A helical minibinder against a ribosomal-protein-alanine N-acetyltransferase

The starting design was an 85-residue minibinder that laid its second helix across several strands of the target, a ribosomal-protein-alanine N-acetyltransferase from Camelimonas. All structures and binding effects described here were computed, and confirming them would take experiments.

Target sequence: MSVLRWPWGSSEELVTQRLQPACAAVLAHIHAASFAHGWDEEAMAAMILDDMIQSDGLFASGQPVAPVAFVLSRCVLDEAEILTIAVSDRWRGRRASLRLLQHHLQCLAARGVRTVHLEVEEGNAPALHLYDRFGFIRTGERKGYYARADGSRATAVLMSREL

Starting binder: GEEREEAKREFRESARRSLEVIKRNPGLSPDNIDFMMRLLFRRFGRFDEDADELYEEFERRAAGLSREELREFAIEFIEEQFLRR

A model of the two together, with the target as the first chain:
């Protein structure tokens, strides 16, 4: 519904919708660019096909299998865990994640989810800010969960929100 | 207290529902079972201080199990450790 705008004045309409397996190669590409240990195309396709995974993407108009951002959550009973949210480089800093997460949480609520959980690295300030904005609160931590390149380990922050 | 007893009732209800899902879905992925068990352990920890140790035991015994072995182990674990009186 809302139009996301680039700093250069372009107006490109974006729509949110459920991912299709045909999106898997694009998801793998976005994920690999965003994370040191990206999931491959086969893993992405398997997740999209899993009935317990809610998978949503943000698409530029006319590009039904090439999302610019995506989110995956695992759902069991009335609870879900956000597994990942990733935005392509072009679209970072353009509020793409806000619109996508809003849609995703609405989809989770519609399928009966009442509590959403996630884990995020303590030093990931952009993600922490995003989740705080969406009403997630800290519920705990897991020390040493994230391995860093210098051999140290970082804490995972556990957060949840009721829908 | 009343909060602890409510947490126990919610936990037992969640355990029964999780058990039913696992029993009805023989093709349930190991990742889905792991998620369900983590949720149960989070609720268990609201009233049982040994929850982390029990979770570590679950993880240790689950390591290396096939999909079907993990499913059977999770069923037995829930019945014996979470639902037994």
């Amino acid at each position: 519904m809302s139009v996301l705008r680039w700093p250069w004045g372009s107006s490109e309409e974006l729509v949110t919708q459920r991912l299709q397996p045909a999106c898997a190669a694009v998801l793998a590409h976005i994920h690999a660019a965003s994370f040191a240990h990206g999931w491959d195309e086969e893993a992405m396709a398997a997740m999209i096909l899993d009935d317990m995974i809610q998978s949503d993407g943000l698409f530029a108009s006319g590009q039904p299998v090439a999302p610019v951002a995506f989110v995956l959550s695992r759902c069991v009973l009335d609870e879900a865990e956000i597994l990942t949210i990733a935005v392509s480089d072009r679209w970072r800093g353009r509020r793409a994640s806000l619109r996508l997460l809003q849609h995703h949480l609405q989809c989770l609520a519609a399928r009966g989810v009442r509590t959403v959980h996630l884990e995020v690295e303590e030093g990931n300030a952009p993600a922490l800010h995003l989740y705080d904005r969406f009403g997630f609160i800290r519920t705990g931590e897991r020390k040493g969960y994230y391995a860093r390149a210098d051999g140290s380990r970082a804490t995972a922050v556990l957060m949840s929100r009721e829908l | 207290g009343e909060e602890r007893e409510e947490a126990k009732r919610e936990f037992r209800e969640s355990a029964r529902r999780s058990l039913e899902v696992i029993k009805r879905n023989p093709g349930l992925s190991p990742d889905n079972i792991d998620f369900m068990m983590r949720l149960l352990f989070r609720r268990f920890g609201r009233f049982d201080e040994d929850a982390d140790e029990l979770y570590e035991e679950f993880e240790r015994r689950a390591a290396g199990l096939s999909r079907e072995e993990l499913r059977e182990f999770a069923i037995e674990f829930i019945e014996e450790q979470f639902l037994r009186r």

On helix 2, the binder's F35 lay against target residues R74, V76, E79, A80 and E81. Nearby, M36 touched the target's V76, and L39 its E79 and H117. Binder residues D31, R38 and R43 formed salt bridges with the target's R74, E81 and E79, respectively, while N32 and R42 hydrogen-bonded to its R74 and H117. Two target loop residues completed the site: L77 met R17 and V21 of the binder's first helix, and M52 met N32 and the binder's loop residue L28.

Every replacement below was made in the binder.

1. The first mutant, D31→L/F35→L/M36→Q, was predicted to be severely damaging. The binder could no longer be placed reliably on the target. Leucine at 31 lacked the charge that had paired with the target's R74, leucine at 35 lacked the flat ring, and glutamine brought a polar group to a contact with the target's V76. Any of these could have contributed.

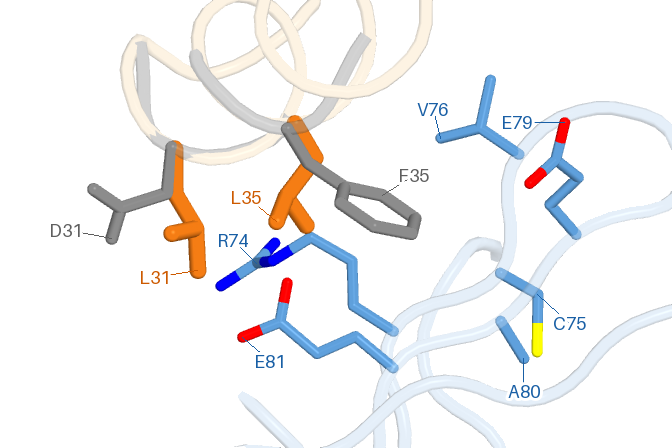
F35→L and D31→L overlaid on the earlier pose near target R74, V76 and E81, with old side chains gray, new ones orange and target residues blue. Dashes in these pictures mark polar contacts in a single prediction; the text counts only contacts that most of the models share.

2. With V21→W/F35→I/R38→K, the modelled interaction got much weaker, and no dependable pose emerged. Tryptophan added considerable bulk where valine had met the target's L77, and isoleucine replaced the ring with a branched chain. Lysine kept the charge that had faced the target's E81, though with less reach than arginine.

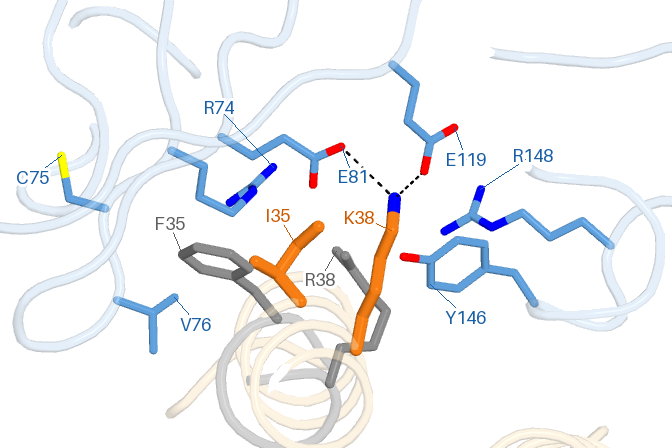
F35→I and R38→K with target R74, V76, E81 and E119.

3. The modelled interface deteriorated sharply with F35→R/R42→M/R43→Y. Arginine at 35 might seem a match for the target's acidic E79 and E81, but it would also sit near R74 and the nonpolar V76. The other replacements removed the groups that had bonded to the target's H117 and E79. Without a trustworthy pose, these effects could not be separated.

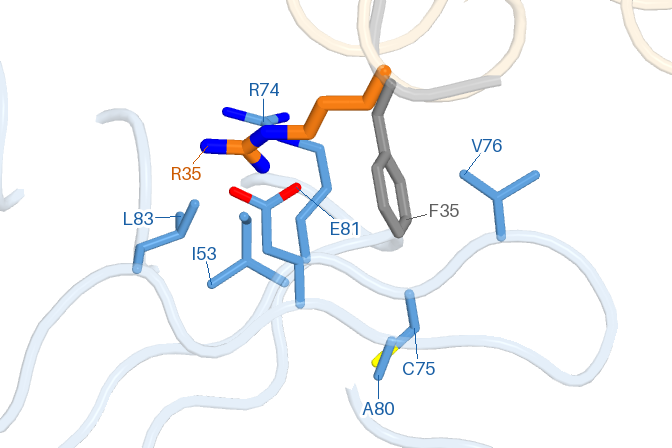
F35→R superimposed on the earlier pose, among target R74, V76, A80 and E81.

4. D31→Q/F35→W/R43→T weakened the modelled interaction and left the binder's position uncertain. Tryptophan kept an aromatic ring at 35, but a larger one that may have fitted poorly. The neutral residues at 31 and 43 also gave up the salt bridges to the target's R74 and E79.

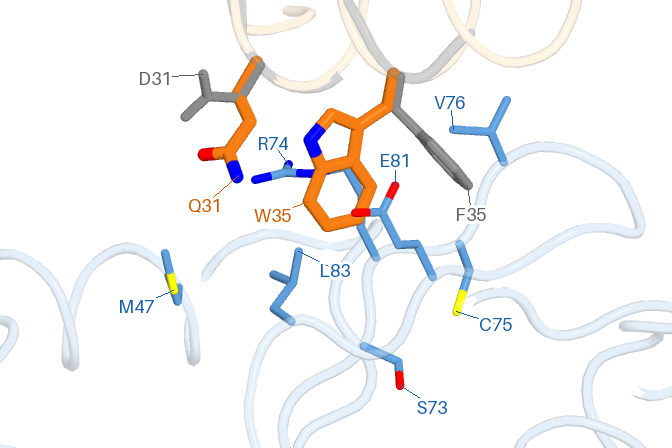
F35→W and D31→Q laid onto the earlier pose beside target R74, V76 and E81.

5. L28→F/F35→L/L39→M was predicted to do heavy damage, again with no reliable placement. All three positions stayed hydrophobic, but their shapes changed against the target's M52, its strand surface around V76, and its E79 and H117. Hydrophobicity alone was apparently not enough.

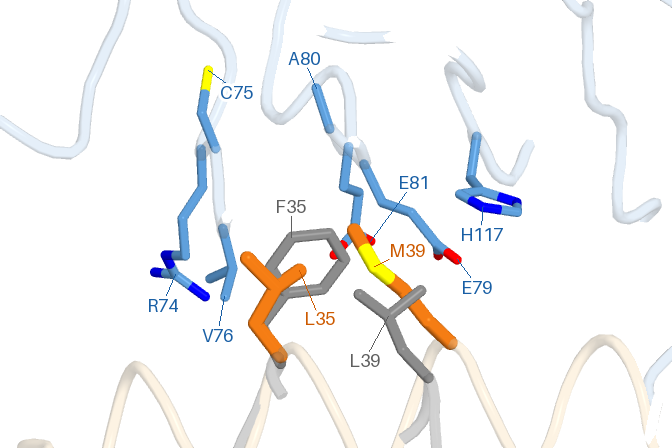
F35→L and L39→M with target V76, E79, E81 and H117.

6. The single replacement L39→V made the modelled interaction much stronger. Leucine had pressed against both E79 and H117 of the target, whereas the shorter valine touched only E79. The binder's R42 gained a salt bridge to that glutamate and R43 gained one to the target's D78, while V21 lost contact with the target's L77. Removing a little bulk may have let this end of helix 2 settle closer to the acidic residues. This mutant became the best design so far.

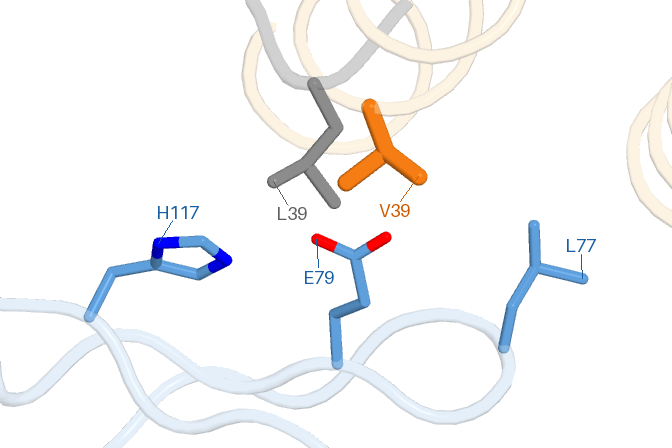
L39→V beside target L77, E79 and H117.

7. R17→K/S18→H/N32→T was predicted to be advantageous. Lysine preserved the contact with the target's L77, histidine rested against that leucine where serine had only grazed it, and the binder's V21 returned to it too. Threonine gave up asparagine's contacts with the target's D50 and M52, but kept the hydrogen bond to R74 and also lay against that side chain. Better coverage of L77 may have outweighed the losses, which included the salt bridges from the binder's D31 and R42. No replacement could be credited alone, and all three were carried forward.

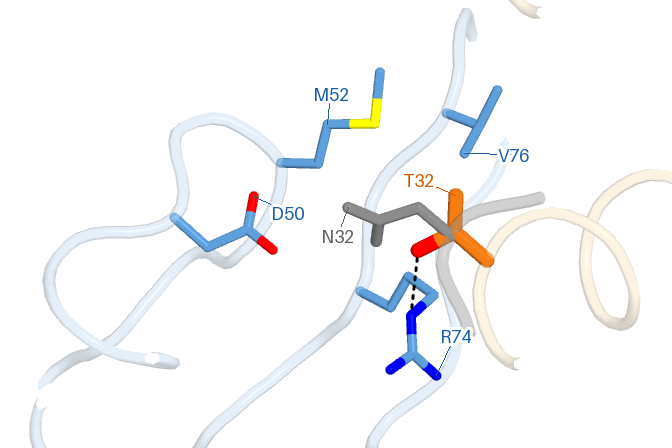
N32→T with target D50, M52, R74 and V76.

8. Under F35→G, the modelled interface deteriorated drastically, leaving no credible pose. This mutant isolated position 35. Glycine removed the entire side chain that had spanned the target's surface from R74 to E81, and it also tends to destabilize helices. The ring was probably an anchor, lying on both nonpolar residues and the carbon stems of charged ones.

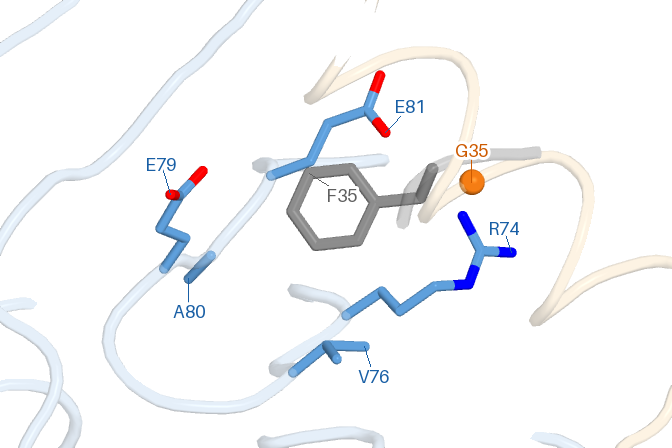
F35→G opposite target R74, V76, E79, A80 and E81.

9. H18→F/F35→Y/R38→K left the modelled interaction far weaker, and the binder without a well-defined position. The replacements looked mild: another ring against the target's L77, an added hydroxyl at 35, and another positive residue facing its E81. The hydroxyl may have been hard to accommodate, but the accompanying replacements left that unresolved.

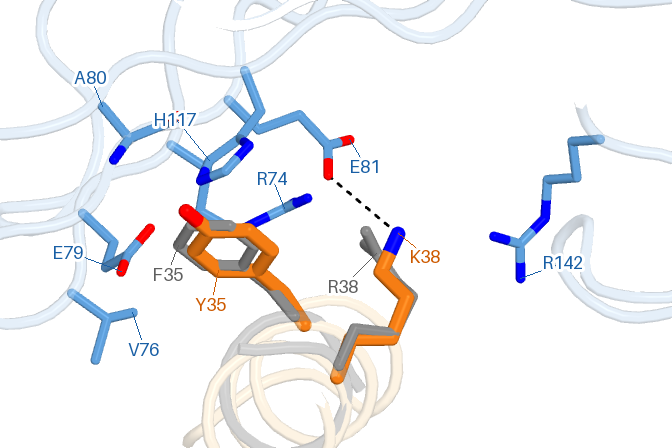
F35→Y and R38→K near target V76, E79, E81 and R142.

10. R43→Q was predicted to be tolerated, with essentially no change. Arginine had formed salt bridges with the target's D78 and E79, while glutamine only brushed E79. Those charge pairs evidently added little net benefit, perhaps because water competes well for exposed charges. The best design so far kept R43.

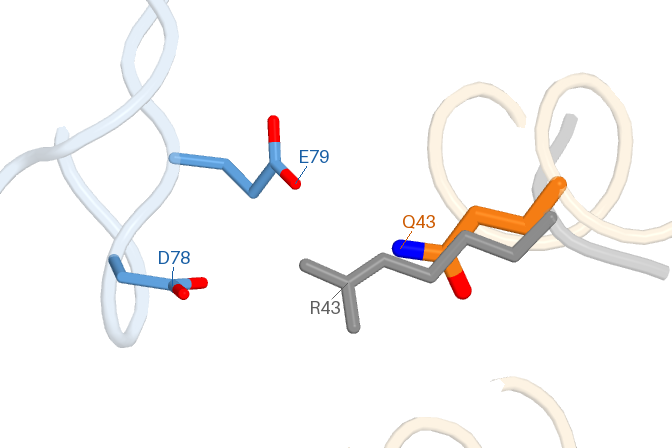
R43→Q next to target D78 and E79.

11. For D31→W/F35→M/R38→Q, the prediction was a large loss, with no convincing pose. Tryptophan put bulk at a position that by now scarcely reached the target's R74, and glutamine could not preserve the salt bridge to its E81. Flexible methionine may also have been a poor substitute for a rigid ring at 35.

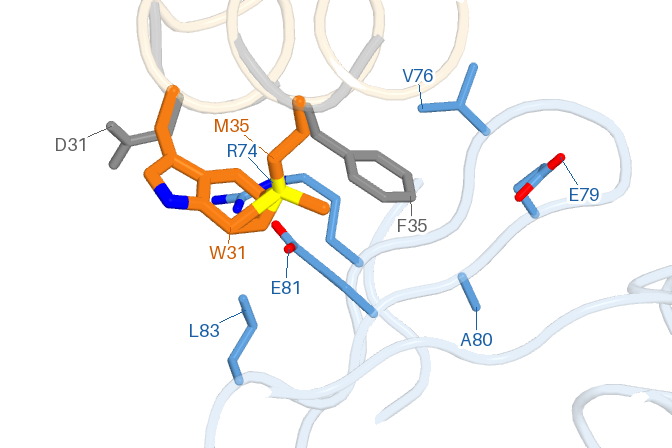
F35→M and D31→W overlaid on the earlier pose near target R74, V76 and E81.

12. The modelled interface improved with G1→S/R43→K/Y55→R. Lysine kept the salt bridge to the target's E79 and dropped the one to D78. Position 1, at the binder's tip, and position 55, on helix 3, had no lasting target contact before or after. The contacts did not explain the gain, which could have come from any of the replacements. This became the best design so far.

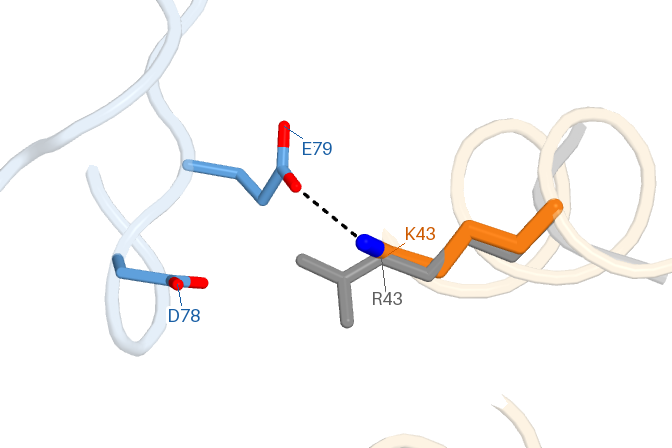
R43→K next to target D78 and E79.

13. K17→M/V21→F/R42→E left the modelled interaction about as strong as before, despite much rearrangement. Methionine stayed on the target's L77, and phenylalanine reached beyond L77 to M52 and V76. Glutamate at 42 hydrogen-bonded to the target's H117 and S160 and touched T139. Elsewhere, the binder's D34 formed a salt bridge with the target's R142, R38 leaned on that same arginine, and V39 reached H117, but F35 lost its contact with R74. A broader footprint brought no predicted advantage, and the replacements were not kept.

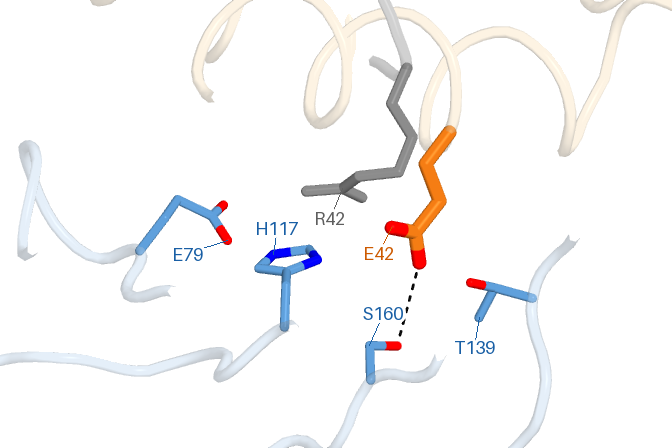
R42→E among target E79, H117, T139 and S160.

14. D31→G/F44→M/R85→Q was predicted to be neutral and was not carried forward. Glycine, like the aspartate before it, hardly met the target's R74, while positions 44 and 85 had no stable target contact in either form. At this stage the side chain at 31 seemed dispensable.

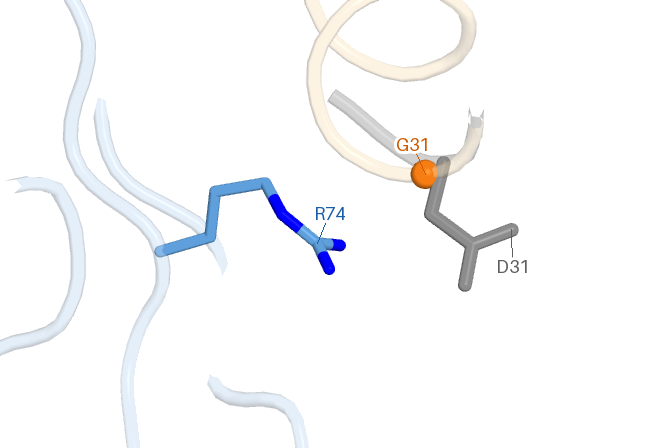
D31→G near target R74.

15. With D31→E/R42→K/K43→H, the modelled interaction got weaker. The longer glutamate still made little contact with the target's R74. Lysine at 42 remained against the target's H117 but hydrogen-bonded to S160 instead, and histidine at 43 exchanged the salt bridge to E79 for a hydrogen bond. Since losing the charge at 43 had been tolerated earlier, the missing bond to H117 was a plausible contributor, though it was not tested alone.

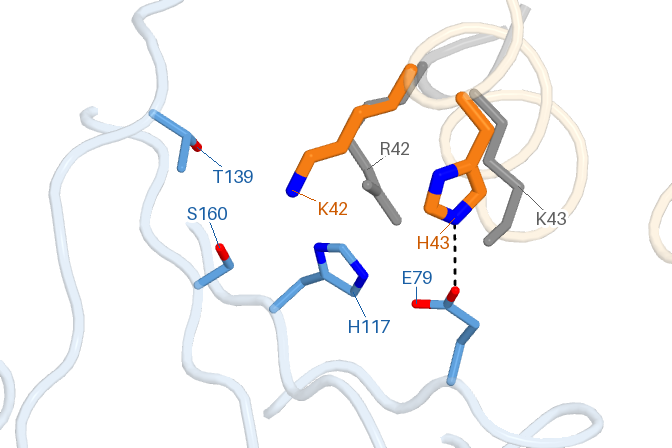
R42→K and K43→H with target E79, H117, T139 and S160.

16. M36→V/V39→E/R42→H was predicted to be damaging. Valine at 36 maintained contact with the target's V76. Glutamate at 39 touched and hydrogen-bonded to the target's H117, but brought a negative charge close to E79, and histidine at 42 held no steady contact. The binder's V21 also reached the target's V76, while K17 slipped off L77. Charge repulsion and the lost contacts at 42 were likely costs.

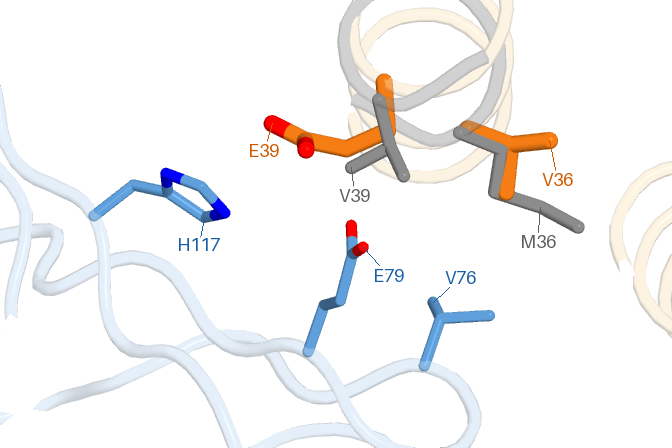
V39→E and M36→V beside target V76, E79 and H117.

17. The modelled interface deteriorated badly with L28→N/F35→I/R42→L, and the binder could not be positioned with confidence. Asparagine made the contact with the target's M52 polar, and leucine at 42 had no side-chain group to hydrogen-bond with H117. The ring at 35 was also gone, as in other mutants that had lost their pose.

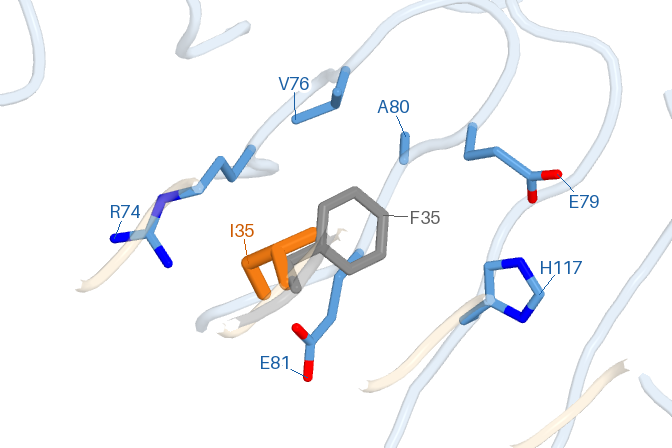
F35→I against target R74, V76, E79, A80 and E81.

The best design overall was mutant 12, which carried G1→S/R17→K/S18→H/N32→T/L39→V/R43→K/Y55→R relative to the start. Its interface was modelled with confidence, and its predicted interaction was much stronger than that of the starting design.

Final binder: SEEREEAKREFRESARKHLEVIKRNPGLSPDTIDFMMRVLFRKFGRFDEDADELREEFERRAAGLSREELREFAIEFIEEQFLRR

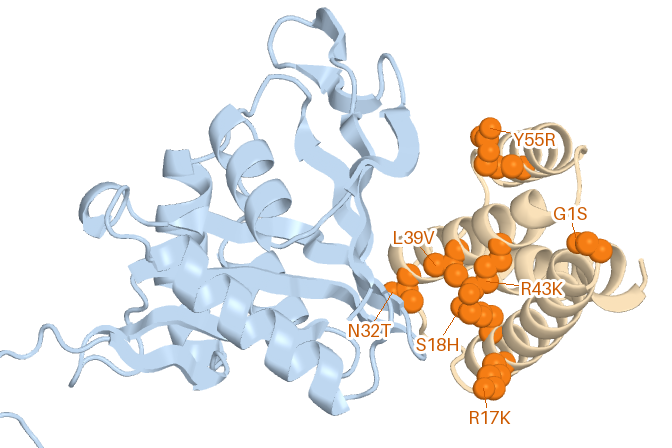
The final complex, with the target in pale blue, the binder in pale orange and side chains that differ from the start as orange spheres.

For this target, the predictions favor phenylalanine at binder position 35, covering the target's R74, V76, E79, A80 and E81. Every mutant that replaced it fared worse, although only glycine was tested alone. At 39 they favor the compact valine over leucine, the clearest single gain, and suggest avoiding a negative charge beside the target's E79.

Around that center, the favored arrangement covers the target's L77 with K17, H18 and V21, puts hydrophobic L28 and M36 against its M52 and V76, and offers T32 as a hydrogen-bond partner for its R74. The binder's R38 pairs with the target's E81, though it was never varied apart from F35. Position 42 appears to suit a polar side chain that can hydrogen-bond to the target's H117, as arginine and glutamate did. Positions 31 and 43 look more forgiving, with lysine at 43 in the best design. Overall, the predictions favor a close fit around positions 35 and 39 over simply adding contacts or salt bridges.